# A minibinder against the UPF0102 protein DDW89_05570

A tyrosine on a target helix, surrounded by several binder side chains, was the most distinctive residue of this site on DDW89_05570, a UPF0102 protein from Gammaproteobacteria. All structures and outcomes described here were computed, and none was tested experimentally.

Target sequence: MSGSGAQAEDIALEHLLGRGLQLITRNYRCRGGEIDLIMSDKQILVFIEVRHRTRTDFGTPEATVSHSKRRRLVLAARTYLYTHLMYAARPMRFDVLAIQGPLLERRIRWVQNAFASDE

Starting 90-residue binder: MLREDLEELAEDDSPDSLERLREILARHADDPRIRRALERVADVDEDDEELVDAIILMVHAYVKHGPPSAREIFRGSRIANRFFDALAAQ

In the starting model, binder helices 4 and 5 met that tyrosine, Tyr82, and the nearby target residues Leu75, Arg78, Thr79 and Leu85. Acidic binder residues formed salt bridges with the target's Arg31, Arg71 and Arg72. Each candidate carried swaps in the binder and was compared with the working design, the best one up to that point.

## Helix 4 and the target's arginines

The first candidate combined E50V and A61E. Binder Glu50 had hydrogen-bonded to target Ser68, lain against Arg71 and Arg72, and formed a salt bridge with Arg71, while Ala61 had rested on Tyr82. The modelled interaction became much weaker, and no reliable pose emerged. Removing a charge partner for the arginines and putting a carboxylate beside an aromatic ring could each have contributed.

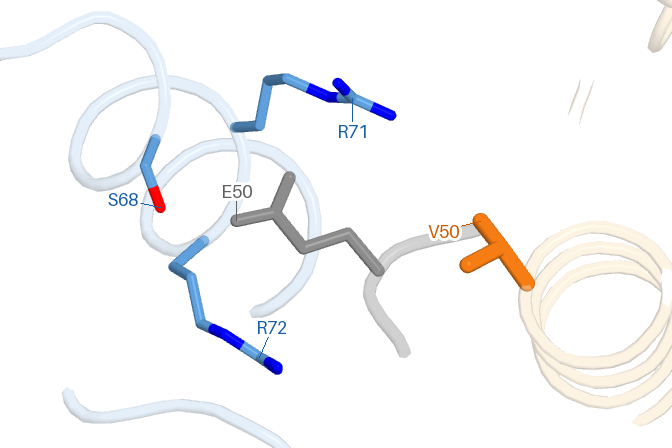
E50V near target Ser68, Arg71 and Arg72, laid onto the earlier design's pose, with the old side chain gray, the new one orange and target residues blue. Only one of the repeated predictions is pictured each time, with dashes for its possible hydrogen bonds; some don't hold up in repeat predictions, and the text doesn't count them.

E49M and L57M were tried together. Binder Glu49 had only grazed target Arg72, whereas Leu57 had packed against Leu75, Thr79 and Tyr82. The pair was predicted to weaken binding, and the binder's placement became uncertain. Methionine is hydrophobic but unbranched and more flexible, so it may have filled the leucine's space less well.

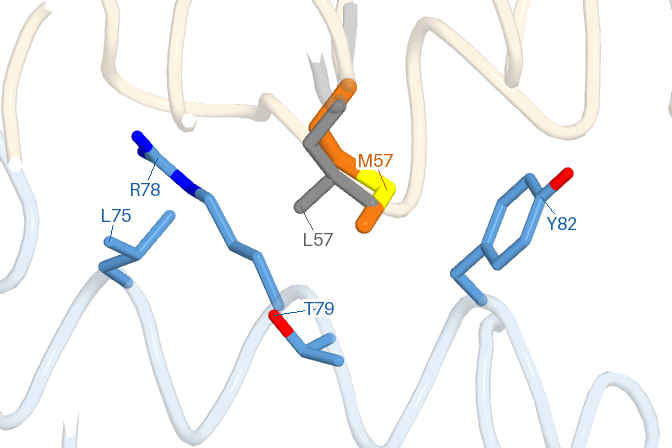
L57M with target Leu75, Arg78, Thr79 and Tyr82.

E50R replaced the glutamate bridging to target Arg71, alongside L51V at a position with no steady target contact. Predicted binding weakened sharply, with no dependable pose. A positive charge facing Arg71 and Arg72 would be expected to repel them, although the valine's share was not separated.

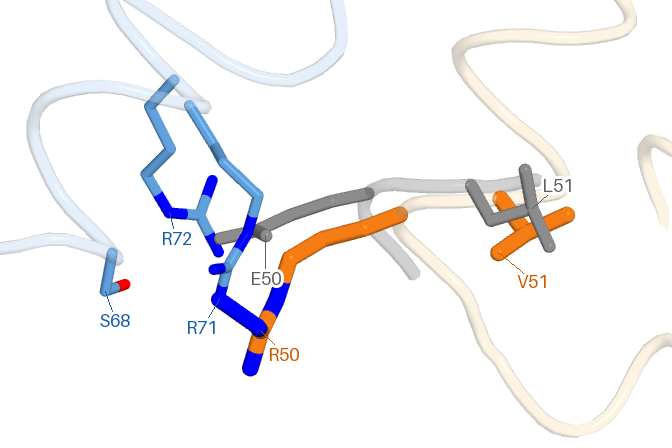
E50R and L51V with target Ser68, Arg71 and Arg72.

## Around Tyr82 and Leu85

A10L in helix 1 and S69I in helix 5 changed binder residues that had no consistent contact with the target. The modelled interaction grew stronger, and this candidate became the working design. Leu10 packed on target Tyr82 and Ile69 on Leu85; binder Asp48 also gained a salt bridge to Arg71, while Ala61 lost its packing on Tyr82. Covering more nonpolar surface probably helped, though neither swap could be credited alone.

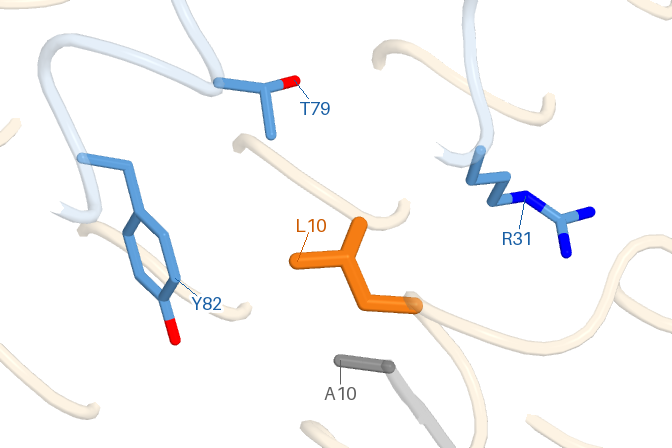
A10L with target Arg31, Thr79 and Tyr82.

L57I came with F74L. Binder Leu57 now touched target Leu75, Arg78, Thr79 and Tyr82, and Phe74 lay against Arg78. Together the swaps were predicted to weaken binding greatly, and the model found no convincing arrangement. Both preserved hydrophobicity, which suggested that shape mattered: isoleucine branches closer to the backbone, and leucine lacks a flat ring to set against arginine.

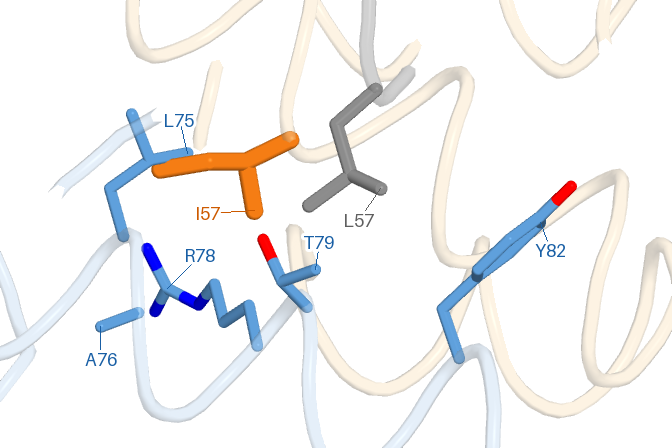
L57I laid onto the earlier design's pose, with target Leu75, Ala76, Arg78, Thr79 and Tyr82.

H65Y was tested alone. Binder His65 had hydrogen-bonded to the backbone of target Tyr82 and packed against Tyr82 and Leu85. The computed interaction became far weaker, leaving the pose unresolved. The longer tyrosine probably could not reproduce the hydrogen bond of the histidine ring in the same space.

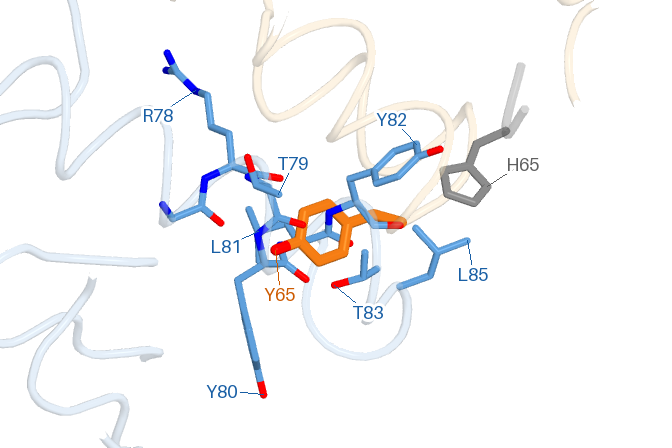
H65Y laid onto the earlier design's pose, beside target residues Ala77 to Thr83 and Leu85.

A54F and R75M followed. Binder Ala54 had just reached target Leu75. Binder Arg75 had hydrogen-bonded through its own backbone to Arg78, and had also bonded to the backbones of Ala88 and Arg90. A large loss of binding was predicted, without a trustworthy pose. Methionine cannot replace arginine's side-chain hydrogen bonds, and phenylalanine may have crowded the alanine's position.

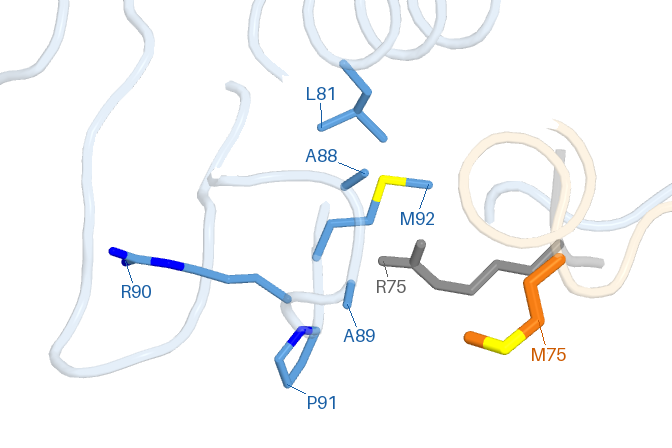
R75M laid onto the earlier design's pose, with target Leu81 and Ala88 to Met92.

Another candidate joined H60F to S77T. Binder His60 had packed on target Tyr82 and hydrogen-bonded to it, while Ser77 had brushed Arg78 and Glu119. The modelled interaction weakened markedly, and the binder was not placed reliably. A bulkier ring may have crowded Tyr82, or threonine's branch may have disturbed the binder's loop.

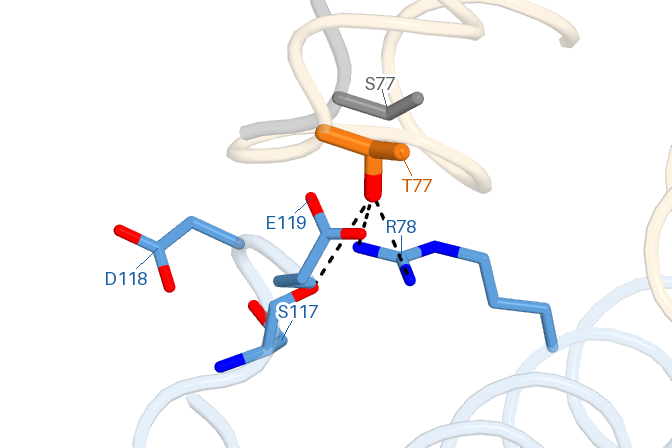
S77T with target Arg78, Ser117, Asp118 and Glu119.

## The edge at Ala88 and the helical core

E72V altered a helix 5 glutamate that had rested against target Ala89. This single swap was predicted to strengthen binding and was carried forward with A10L and S69I. Val72 packed on target Ala88 instead. A compact nonpolar side chain plausibly suited these alanines, which offer a carboxylate no side-chain partner.

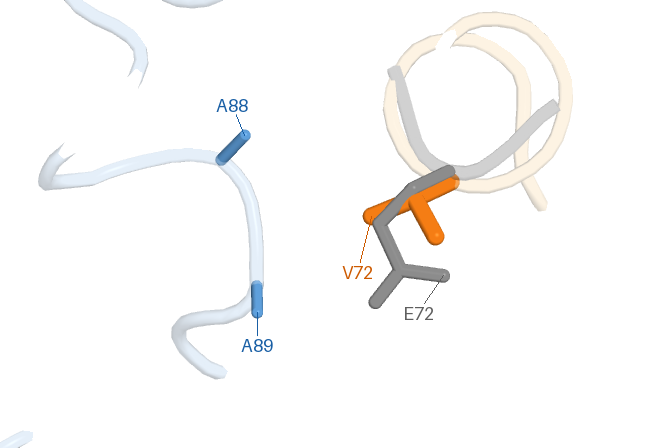
E72V with target Ala88 and Ala89.

A61I enlarged a binder alanine that by then only skimmed target Tyr82. The modelled interaction became much weaker. Ile61 did pack on Tyr82, binder Asp12 gained a backbone hydrogen bond to Arg31, and Glu50 packed on Ser68, but His65 lost its bond to the Tyr82 backbone. The extra bulk may have pushed the helices out of their preferred fit, outweighing the added contacts.

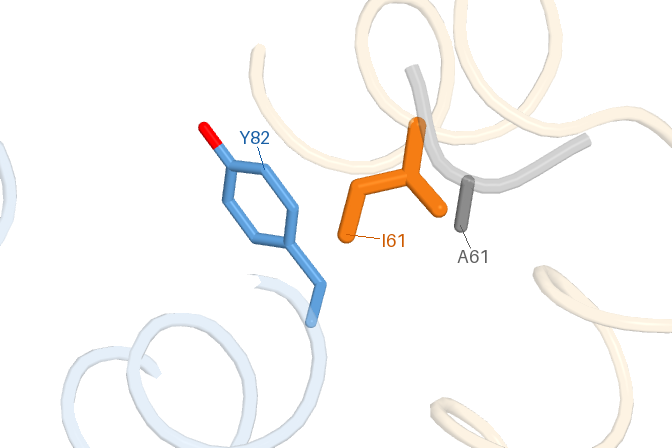
A61I with target Tyr82.

I69P replaced the binder isoleucine lying on target Leu85. It was predicted to weaken binding severely, and no clear pose remained. Proline offers less reach and lacks a backbone amide hydrogen, so it may have both uncovered Leu85 and distorted helix 5.

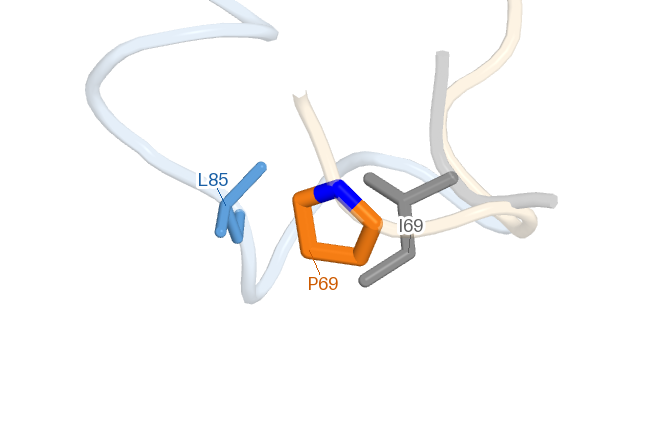
I69P with target Leu85.

A54V and L57V changed the binder alanine that grazed target Leu75 and the leucine spanning Leu75, Arg78, Thr79 and Tyr82. Computed binding fell steeply. Both valines packed only on Leu75; binder Glu50 also lost its packing on Arg71, and Asp53 its salt bridge to Arg72. Valine at 57 appeared too short to span the patch, and added bulk at 54 did not compensate.

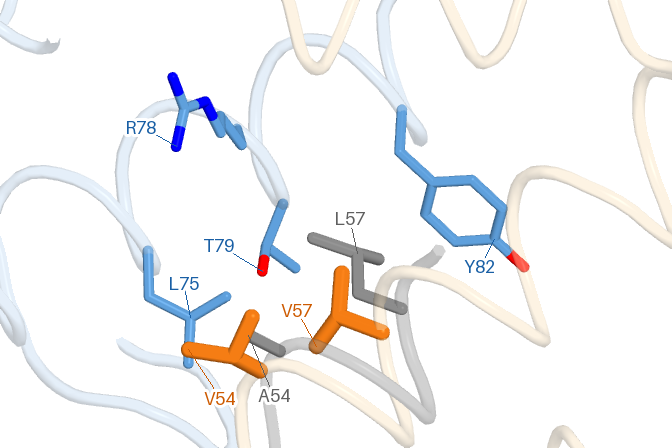
L57V and A54V with target Leu75, Arg78, Thr79 and Tyr82.

L10F was paired with I73L. Binder Leu10 now touched target Tyr82 only lightly, while Ile73 packed on Arg78, Leu81 and Tyr82 and made a backbone hydrogen bond to Arg78. The modelled interaction got weaker. Phe10 remained marginal, and Leu73 kept everything except the packing on Arg78. That loss was a possible cause, though the phenylalanine's effect was not isolated.

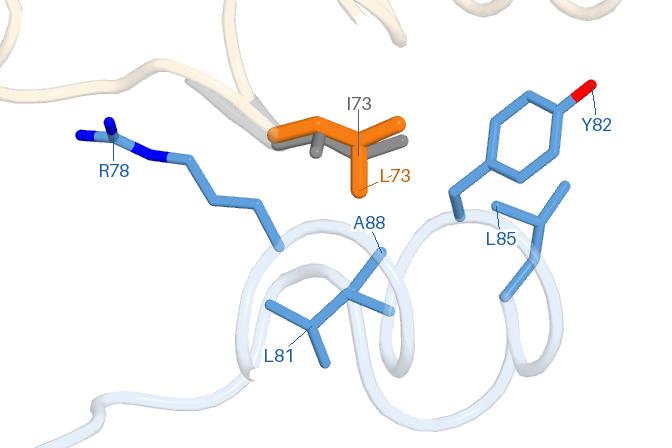
I73L with target Arg78, Leu81, Tyr82, Leu85 and Ala88.

## Charged contacts and the loop after helix 5

E50D and F74K were introduced together. Binder Glu50 had bonded to target Ser68 and formed salt bridges with both Arg71 and Arg72; Phe74 had packed on Arg78. Predicted binding weakened greatly, with no settled pose. Aspartate kept the charge but may have lacked the reach, and lysine would have brought a positive charge up to Arg78.

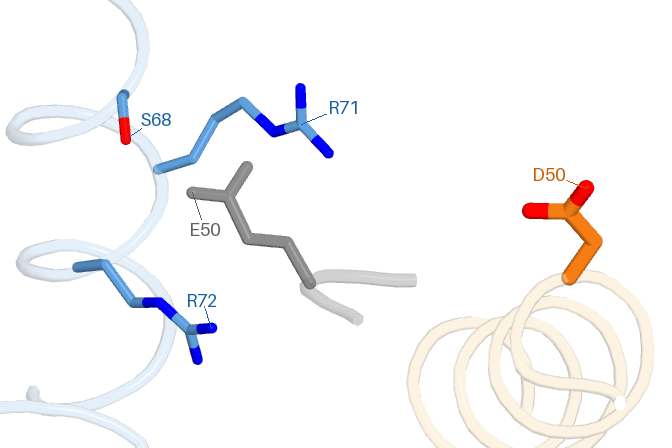
E50D laid onto the earlier design's pose, with target Ser68, Arg71 and Arg72.

L9M accompanied a return to A61E. Binder Leu9 had no steady target contact, and Ala61 lay just within reach of Tyr82. The modelled interaction was far weaker, and the complex was poorly defined. As with isoleucine, a larger residue at 61 may not have fitted, here with the added cost of partly burying a charge.

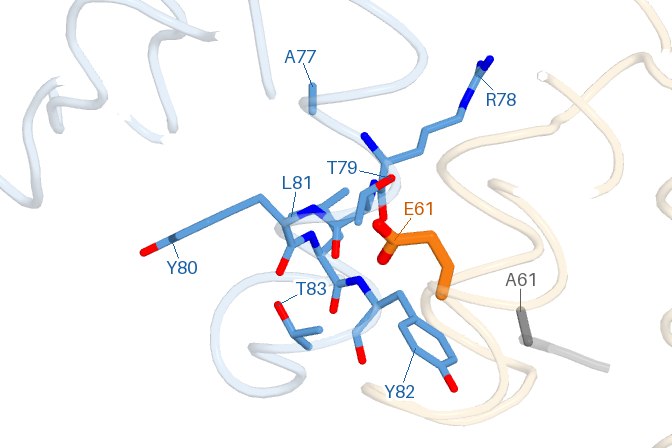
A61E laid onto the earlier design's pose, beside target residues Ala77 to Thr83.

R75K and G76S altered the binder's loop, where Arg75 had bonded to target Arg78 and the backbones of Ala88 and Arg90, and Gly76 had grazed Arg78 and Asp118. The swaps were predicted to weaken binding substantially, and gave no reliable placement. Lysine retains the charge but not arginine's spread of hydrogen-bond donors, and serine may have restricted a turn that glycine allowed.

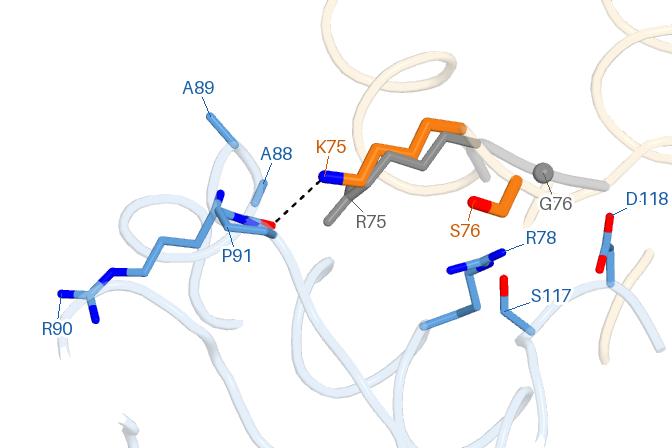
R75K and G76S with target Arg78, Ala88 to Pro91, Ser117 and Asp118.

G76K and S77E changed the same loop. Both original binder residues had lightly touched target Arg78, and Gly76 also Asp118. The computed interaction weakened sharply, leaving the pose in doubt. Such slight contacts did not explain the result; a change in loop shape was one possibility.

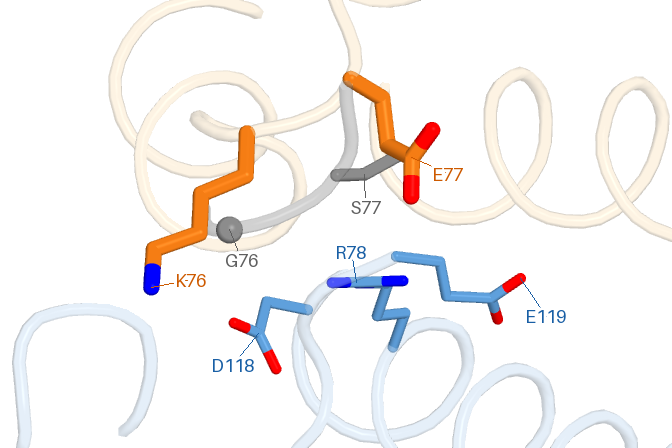
G76K and S77E laid onto the earlier design's pose, with target Arg78, Asp118 and Glu119.

## The helix 4 face against Tyr82

L9S and A61Y replaced a binder leucine without steady target contact and the alanine at the margin of Tyr82. A much weaker interaction was predicted, with no credible pose. Tyrosine fitted the pattern of unfavorable larger residues at 61, although serine at 9 might also have loosened the binder's own packing.

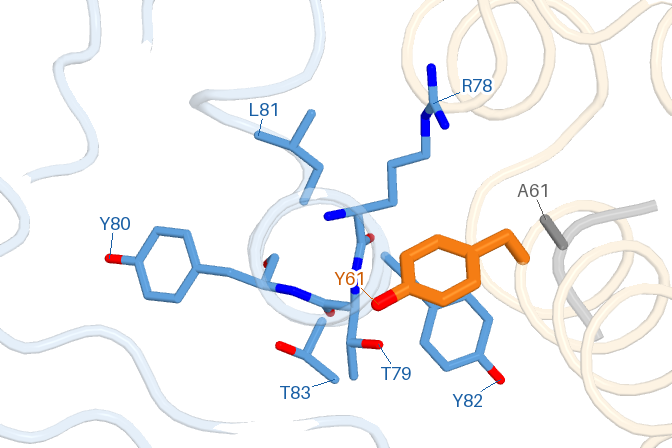
A61Y laid onto the earlier design's pose, beside target residues Arg78 to Thr83.

E23A and H60A shortened a helix 2 glutamate with no steady target contact and the histidine that packed on and hydrogen-bonded to target Tyr82. The modelled interaction became much stronger, and both swaps were kept. Ala23 made no steady contact, and Ala60 still packed on Tyr82. Binder Glu7 now hydrogen-bonded to that tyrosine, Leu10 packed on it, and Asp12 made a backbone hydrogen bond to Arg31. A smaller residue at 60 may have let helix 1 approach, consistent with the loss seen in the H60F candidate, but neither swap was tested alone.

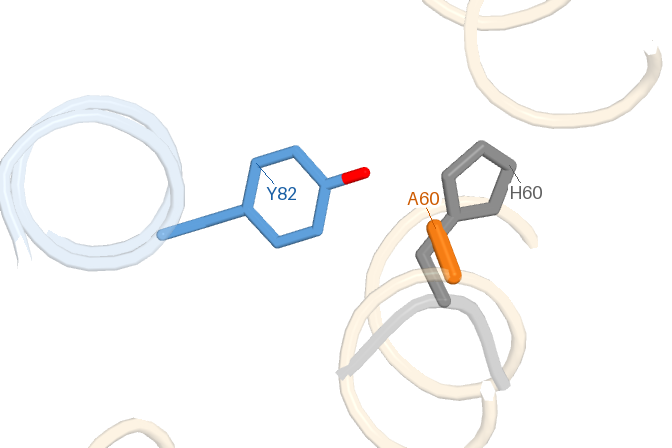
H60A with target Tyr82.

## The complete interface

The best design overall carried A10L, E23A, H60A, S69I and E72V. It was predicted to bind much more strongly than the starting binder, and its interface was modelled with confidence.

Final sequence: MLREDLEELLEDDSPDSLERLRAILARHADDPRIRRALERVADVDEDDEELVDAIILMVAAYVKHGPPIARVIFRGSRIANRFFDALAAQ

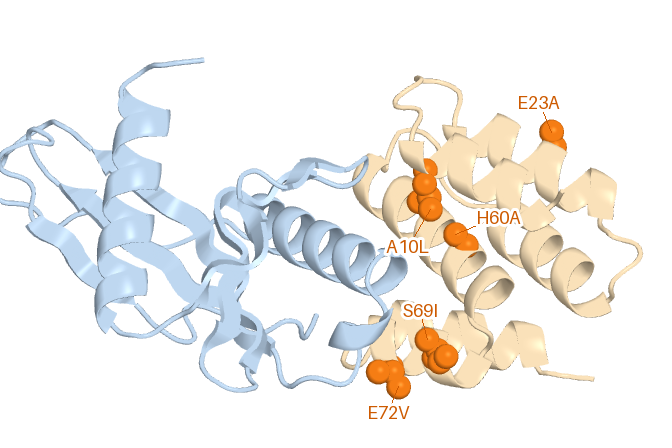
The whole final complex, with the target pale blue, the binder pale orange and side chains that differ from the start shown as orange spheres.

The predictions favored a close, mostly nonpolar fit around target Tyr82. On the binder this meant small residues at 60 and 61, Leu10 alongside, Leu57 spanning Leu75 to Tyr82, and hydrogen bonds from Glu7 and His65. Along helix 5 they favored Ile69 on target Leu85, Val72 on Ala88, and Ile73 and Phe74 against Arg78, followed by Arg75 bonding to the backbones of Ala88 and Arg90. The target's basic side was best matched by acids, with binder Glu50 facing Arg71 and Asp53 facing Arg31 and Arg72.

The clearest changes to avoid, each tested alone, were isoleucine at 61, tyrosine at 65 and proline at 69. With less certainty, because the swaps came in pairs, the predictions also disfavored replacing Glu50, Leu57, Ile73 or Phe74, even conservatively, enlarging Ala54, or altering the loop from Arg75 to Ser77.